The starting design is an antibody Fv that sits across one strand and a neighbouring helix of ketohydroxyglutarate aldolase from Actinomycetes. All structures and binding changes here come from computation, not from experiment.

Target: MTEPVTVTVDDDGLARLPEVVAALEAAGMRVERVLAAIGAVTGTAAPDAIGDLRAVAGVDGVEPASAPFRLPPPDSDVQ

Starting Fv: VH: QVKLVQSGAEVKKPGASVKVSCKASGYSFLLDWIAWVRQAPGQGLEWIGEILPVIGRTNYAQKFQGRATMTADTSTSTVYMELSSLRSEDTAVYYCARDNSDRPALSVWGQGTTVTVSS VL: DIQMTQSPSSLSASVGDRVTITCQASQDDDGVLNWYQQKPGKAPKLLIYYADNLASGVPSRFSGSGSGTDYTFTISSLQPEDIATYYCQQRQGFTWTFGGGTKVEIK

A model of the two together, with the target as the first chain:
């Protein structure tokens, strides 16, 4: 059983975002979106993978959620 | 300046496979999904699937699971979509499109690749 | 399985008319519903994302609204260059579905 999760990255993780995304996939996250402008990665993971996600270098936090992540769109598309 | 350029038209026999390429430029290729959408003559748009190049993760519409295979070559900023076991109803224009990470929408589209399947 | 019901399948209106197109999803989504315009022989063009946000360079006569399962796309004053087929697109989970399209013609 998988649940929605949001991963936040620290400044080091933001500088290496492709590497952090790859490590999250390897640790058991099914990546849905990479929100580079706010330093977040959304997707799903099994509850028992949460600890492994938190251990990925560059991860600031991992927050489980009960519904898919939704935000108003940022104006970052012009970049 | 964001641009997606697709390979040229293909004519195939039933039962064959086709592989369409989509070369990206003008943006960070690794972190945005590239979607594939087709349109049969006179018909609507049909989502086939998408790939996240940095990790090769794919999502396929149920209808195409097992027939569509998407891959990415990060060294050339190119994605590929292969459709196997072609039938006449696979005759369509095939588009790639950038599916923005920050704004999930198909903001930039390739020019389309016509695939004709005829006996 | 996501199902999108887009209505009407075609319409004919006069220049200057208000045009309304609807999309109804079979399930509540994550708020991602987009609208595209496609002219004959061309790739689709994004007009509206996240139900009500205008894409860059899109004229203000285009707008969107709605939430949950019911979404509306509006052209406030139809212009000759708006002859096209319009599609909604919804995401649920890791998959996307297009509506069946609405062909808009000038009377």

Numbering is sequential along each chain. HC and LC mark the antibody's heavy and light chains, and unmarked residues are the target's.

HC Leu30, Leu31, Val54 and Ile55 cover the helix between Leu17 and Glu25, where HC Arg57 adds a salt bridge. Along the strand, HC Asn59 hydrogen-bonds to Arg30, LC Arg91 pairs with Glu32, and HC Asp99 with Arg33. CDR-H3 continues over the backbone of Val34 and Ala36.

The first mutant, with HC W33F, HC L106F and LC D30G, is predicted to lose a great deal of affinity. HC Trp33 lies against Glu32 and hydrogen-bonds to its backbone, which phenylalanine cannot do. HC Leu106 has no stable contact, and LC Asp30 only grazes Pro68. The mutant cannot be placed reliably, so the cause is unclear, and the start remains the baseline.

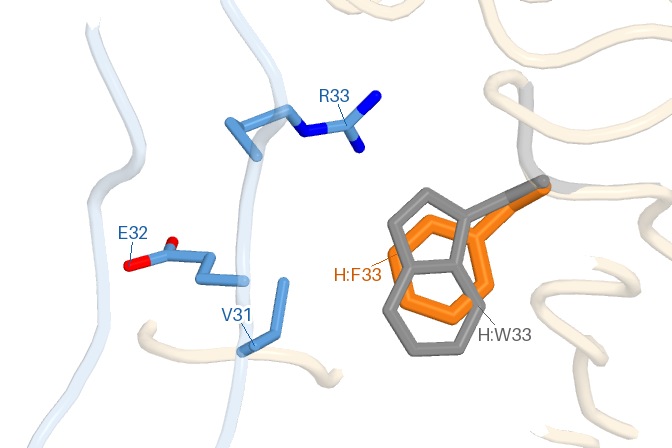
HC W33F, laid onto the starting pose near Val31, Glu32 and Arg33, with the old side chain gray, the new one orange and the target blue. These views use one predicted model apiece and draw its polar contacts as dashes; the discussion ignores those that don't recur across predictions.

With HC W33F, HC D102E and LC R91Y together, predicted binding is greatly improved. The longer HC Glu102 keeps the hydrogen bond to the Ala36 backbone, adds one to Ala37 and rests on Leu35. LC Tyr91 trades the Glu32 salt bridge for a hydrogen bond and packing, and removes a positive charge from beside Arg33. Either could plausibly outweigh HC Phe33's faint contact and the lost bond from HC Asn100 to Arg33. All three swaps enter the baseline.

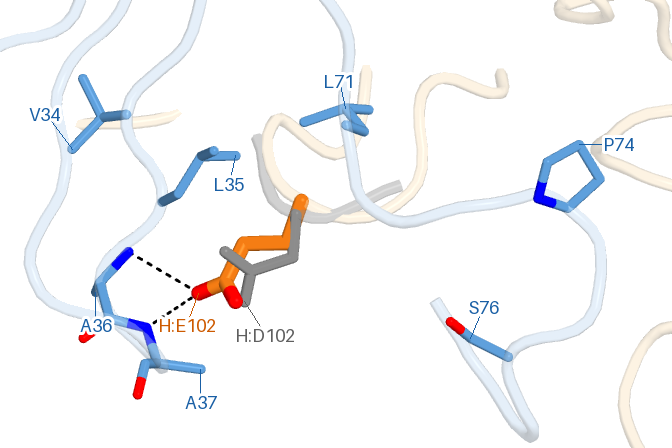
HC D102E beside Leu35, Ala36 and Ala37.

Pairing HC R57V with LC Y49F weakens the modelled interaction. HC Arg57 bridges to Glu25 and lies against Arg30, whereas valine holds neither. LC position 49 has no stable contact before or after, so the missing arginine is the likelier cause. The baseline stays.

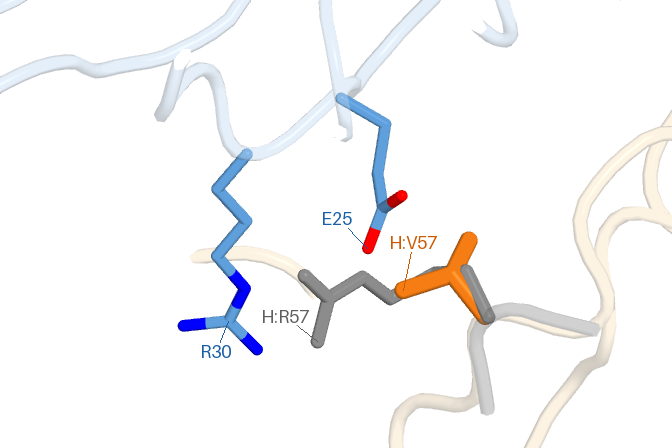
HC R57V with Glu25 and Arg30.

After HC I55F, HC N59F and LC D30Q, predicted binding is far worse than the baseline's. In the baseline, HC Ile55 fits against Ala22 and Glu25, HC Asn59 bonds to Arg30, and LC Asp30 brushes Arg70. The new rings may crowd the interface, and phenylalanine cannot make asparagine's hydrogen bond, but there is no trustworthy pose to check this against.

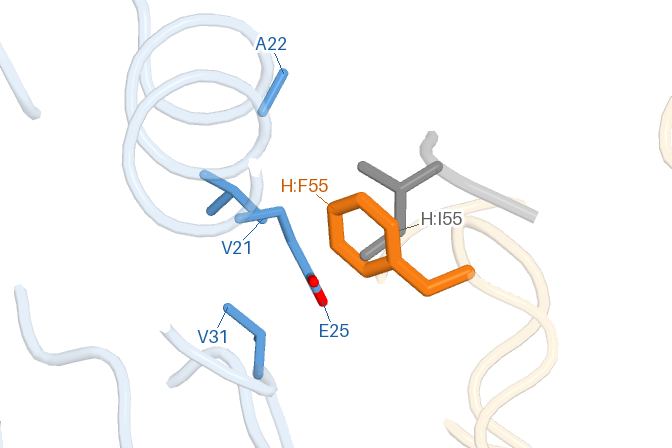
HC I55F near Val21, Ala22, Glu25 and Val31.

Per the model, combining HC V54H, HC D99E and LC G31W probably lowers affinity sharply. HC His54 stays on Pro18 and gains a bond to its backbone, LC Trp31 newly reaches Arg70, and LC Tyr50 meets Pro73. However, HC Glu99 loses the aspartate's salt bridge to Arg33. That loss or the added bulk may contribute, though the contacts alone hardly explain so large a drop.

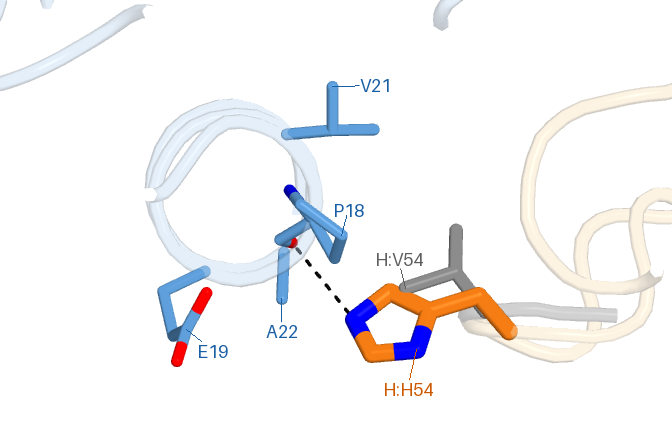
HC V54H by Pro18, Glu19, Val21 and Ala22.

Under HC I55R and LC D29W, the interaction is expected to be disfavoured. HC Arg55 keeps isoleucine's contacts with Ala22 and Glu25 and extends to Ala26, but forms no salt bridge. LC Trp29 gives up a glancing contact with Arg70. Neighbouring HC residues gain contacts, so the decline has no obvious source, although a second arginine near HC Arg57 may be costly.

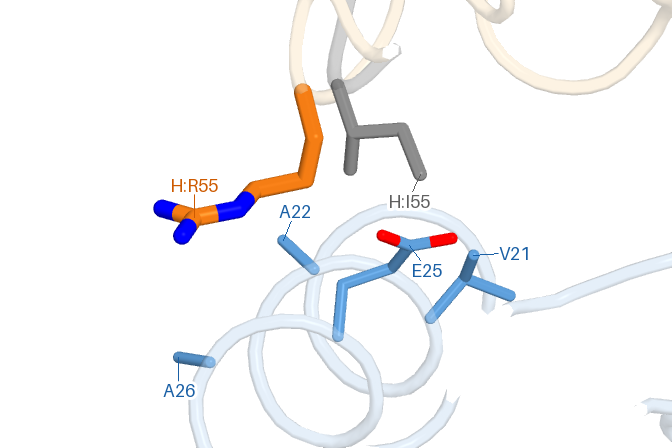
HC I55R along Val21, Ala22, Glu25 and Ala26.

The mutant carrying HC N59W, HC S101E and LC F94P loses heavily in predicted affinity. Each swap replaces a residue that grips the strand: HC Asn59 bonds to Arg30, HC Ser101 bonds to the Val34 backbone, and LC Phe94 covers Arg30, Glu32 and Thr44. No dependable pose emerges, perhaps because so much of that grip changes at once.

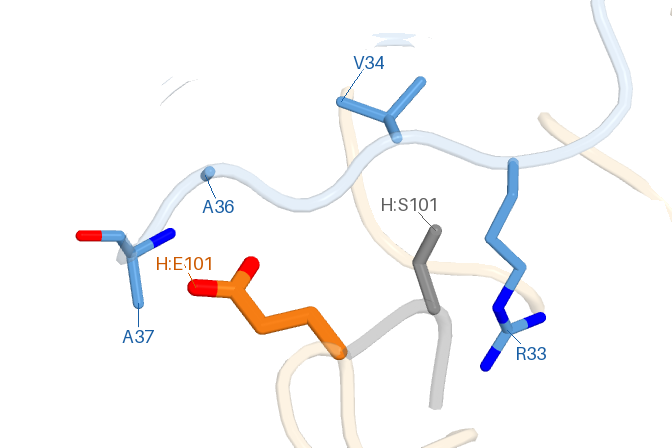
HC S101E near Arg33, Val34, Ala36 and Ala37.

For HC R57K alone, the computed verdict is that binding worsens. Lysine keeps the charge, yet loses the Glu25 salt bridge and only skims Glu25 and Arg30. Charge therefore seems insufficient here. Arginine's longer reach and flat guanidinium group probably let it pair with the acid while lying against Arg30.

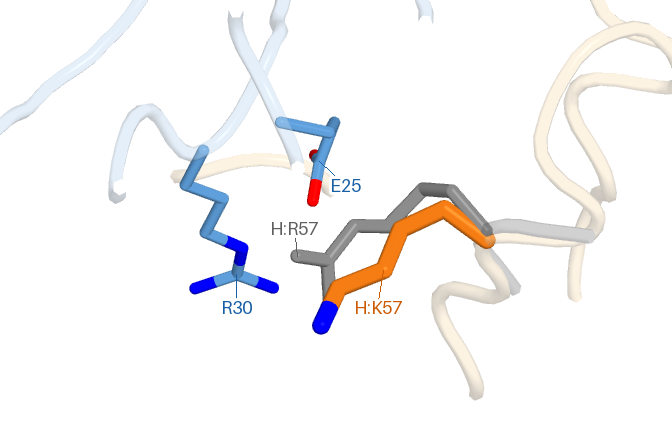
HC R57K with Glu25 and Arg30.

HC L30E with HC S101Y greatly weakens the predicted interaction. HC Glu30 still touches Pro18, but puts a charge on a nonpolar patch. HC Tyr101 loses serine's bond to the Val34 backbone and lies on Leu35, while HC Glu102 loses both Leu35 and its bond to Ala36. The large ring appears to displace its neighbour, though either swap could contribute.

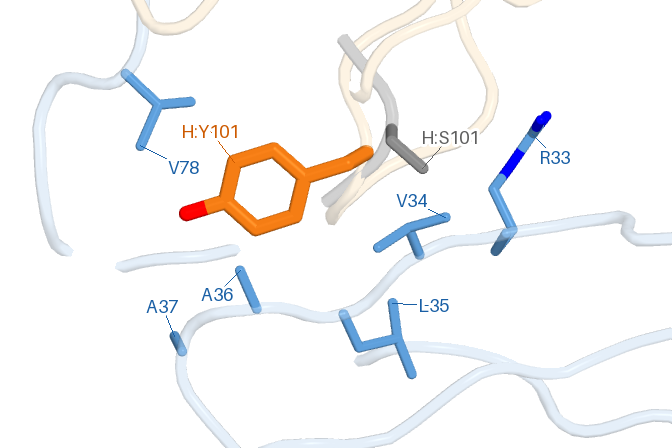
HC S101Y beside Arg33, Val34, Leu35 and Ala36.

Modelled binding after HC R57L and HC E102Q falls far below the baseline's. HC Leu57 finds Val31 but gives up Glu25 and Arg30. HC Gln102 retains only the Ala37 backbone bond, losing Ala36 and Leu35. A carboxylate can accept hydrogen bonds on both oxygens, which may suit this loop better than an amide does.

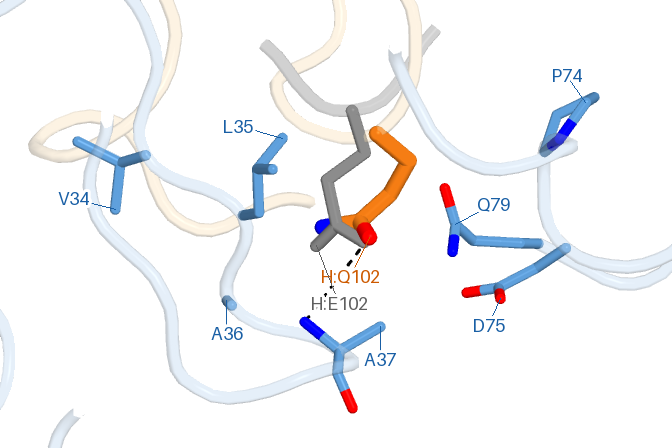
HC E102Q beside Leu35, Ala36 and Ala37.

Together, LC D30W, LC Y49R and LC Y91Q probably lower affinity, according to the model. Where aspartate only brushes Arg70, LC Trp30 bonds to it through its own backbone and rests on Ala67 and Pro68. LC position 49 still makes no stable contact. LC Gln91 bonds to Arg33 and abandons Glu32, so losing tyrosine's hold there is the most visible cost.

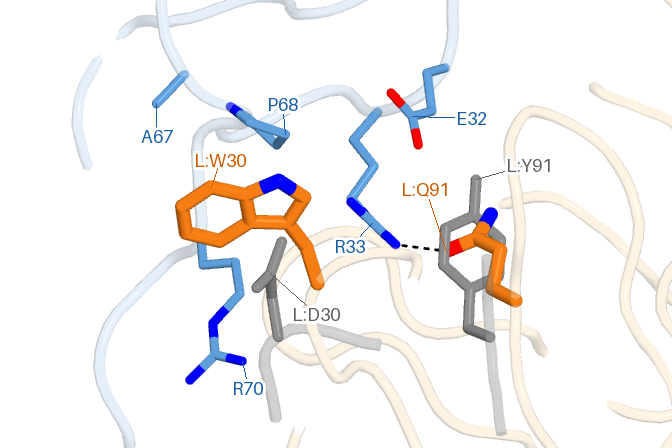
LC D30W and LC Y91Q with Glu32, Arg33, Ala67, Pro68 and Arg70.

With HC R103M alone, the interaction is predicted to be favoured. The arginine only grazes Val78, methionine has no lasting contact, and HC Ser101 loses its bond to Val34, so the contacts do not explain the gain. Removing a charge may help the loop settle. The swap joins the baseline.

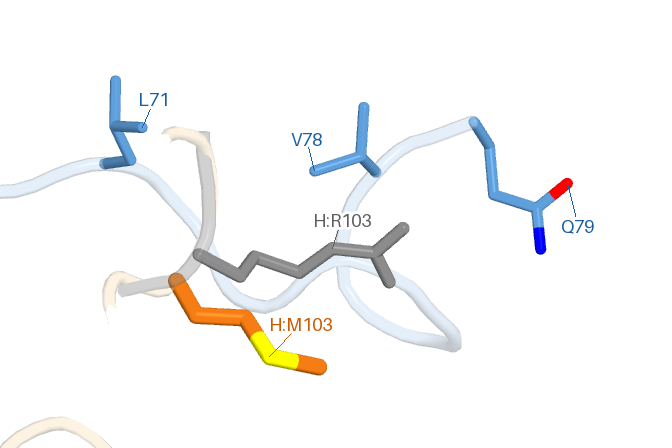
HC R103M near Leu71, Val78 and Gln79.

The mutant with HC I34V and HC I55T gains predicted affinity. HC position 34 stays out of contact, and HC Thr55 keeps Ala22 and Glu25 with a smaller, more polar side chain. HC Val54 now reaches Val21, and HC Val2 engages Gln79, suggesting that the Fv sits slightly differently. The salt bridge from HC Asp99 to Arg33 disappears, so it seems dispensable in this setting. Both swaps are carried forward, with their separate contributions unknown.

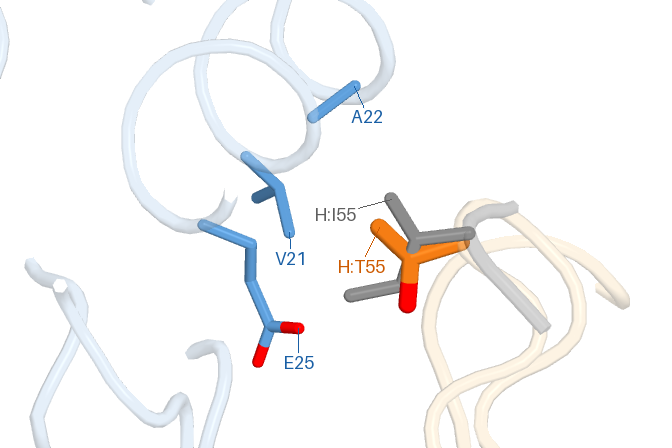
HC I55T against Val21, Ala22 and Glu25.

For LC D30M, computed binding holds about steady. Aspartate now rests on Pro68, and methionine moves that contact to Ala67. Exchanging one peripheral contact for another appears to matter little, and the baseline keeps aspartate.

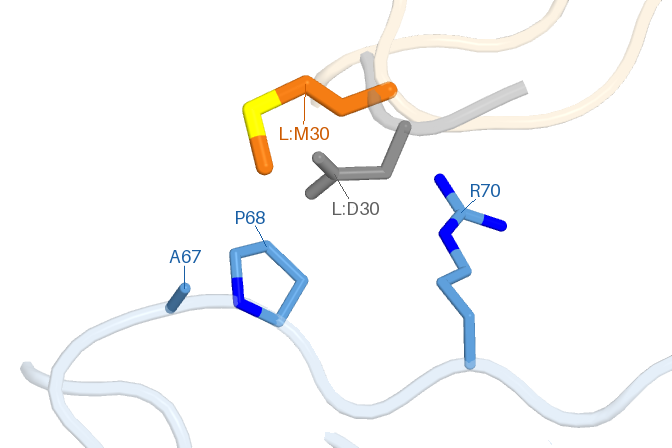
LC D30M near Ala67, Pro68 and Arg70.

HC V108I leaves the predicted interaction essentially alone. Its contact shifts from Gln79 to Asp77. HC Arg98 likewise trades a Gln79 backbone bond for an Asp77 salt bridge, HC Val2 releases Gln79, and HC Asp99 regains Arg33. The target's tail seems to have comparable ways of lying here, and the swap is not kept.

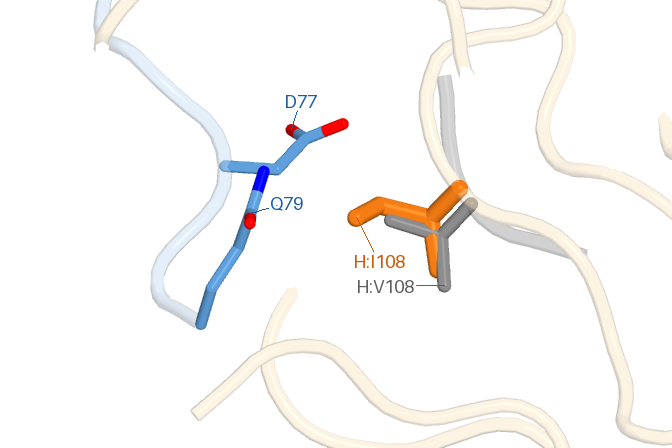
HC V108I with Asp77 and Gln79.

The best design carries HC W33F, I34V, I55T, D102E and R103M, plus LC R91Y. It has a confidently modelled interface and is predicted to bind far better than the start.

Final Fv: VH: QVKLVQSGAEVKKPGASVKVSCKASGYSFLLDFVAWVRQAPGQGLEWIGEILPVTGRTNYAQKFQGRATMTADTSTSTVYMELSSLRSEDTAVYYCARDNSEMPALSVWGQGTTVTVSS VL: DIQMTQSPSSLSASVGDRVTITCQASQDDDGVLNWYQQKPGKAPKLLIYYADNLASGVPSRFSGSGSGTDYTFTISSLQPEDIATYYCQQYQGFTWTFGGGTKVEIK

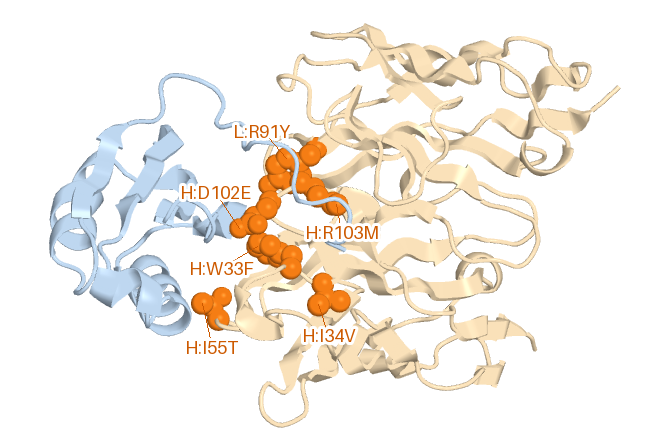
The whole final complex, with the target pale blue, the Fv pale orange and the changed side chains as orange spheres.

The predictions favour a binder that holds the helix, the strand and the loop just beyond it. On the helix, they keep nonpolar HC Leu30, Leu31 and Val54 around Pro18, with a compact residue at HC 55. The clearest requirement is arginine at HC 57, pairing with Glu25, where even lysine falls short.

On the strand, the favoured set is HC Asn59 bonding to Arg30, LC Phe94 covering Arg30 and Glu32, and LC Tyr91 holding Glu32. In CDR-H3 it is a small serine at HC 101, glutamate at HC 102 for the Ala36 and Ala37 backbone, and methionine rather than arginine at HC 103.

Large rings at HC 54, 55, 59 and 101 look worth avoiding, as does a charge at HC 30, although each was tested only alongside other swaps. Rearranging the contacts around Pro68 or the target's tail brings little predicted benefit.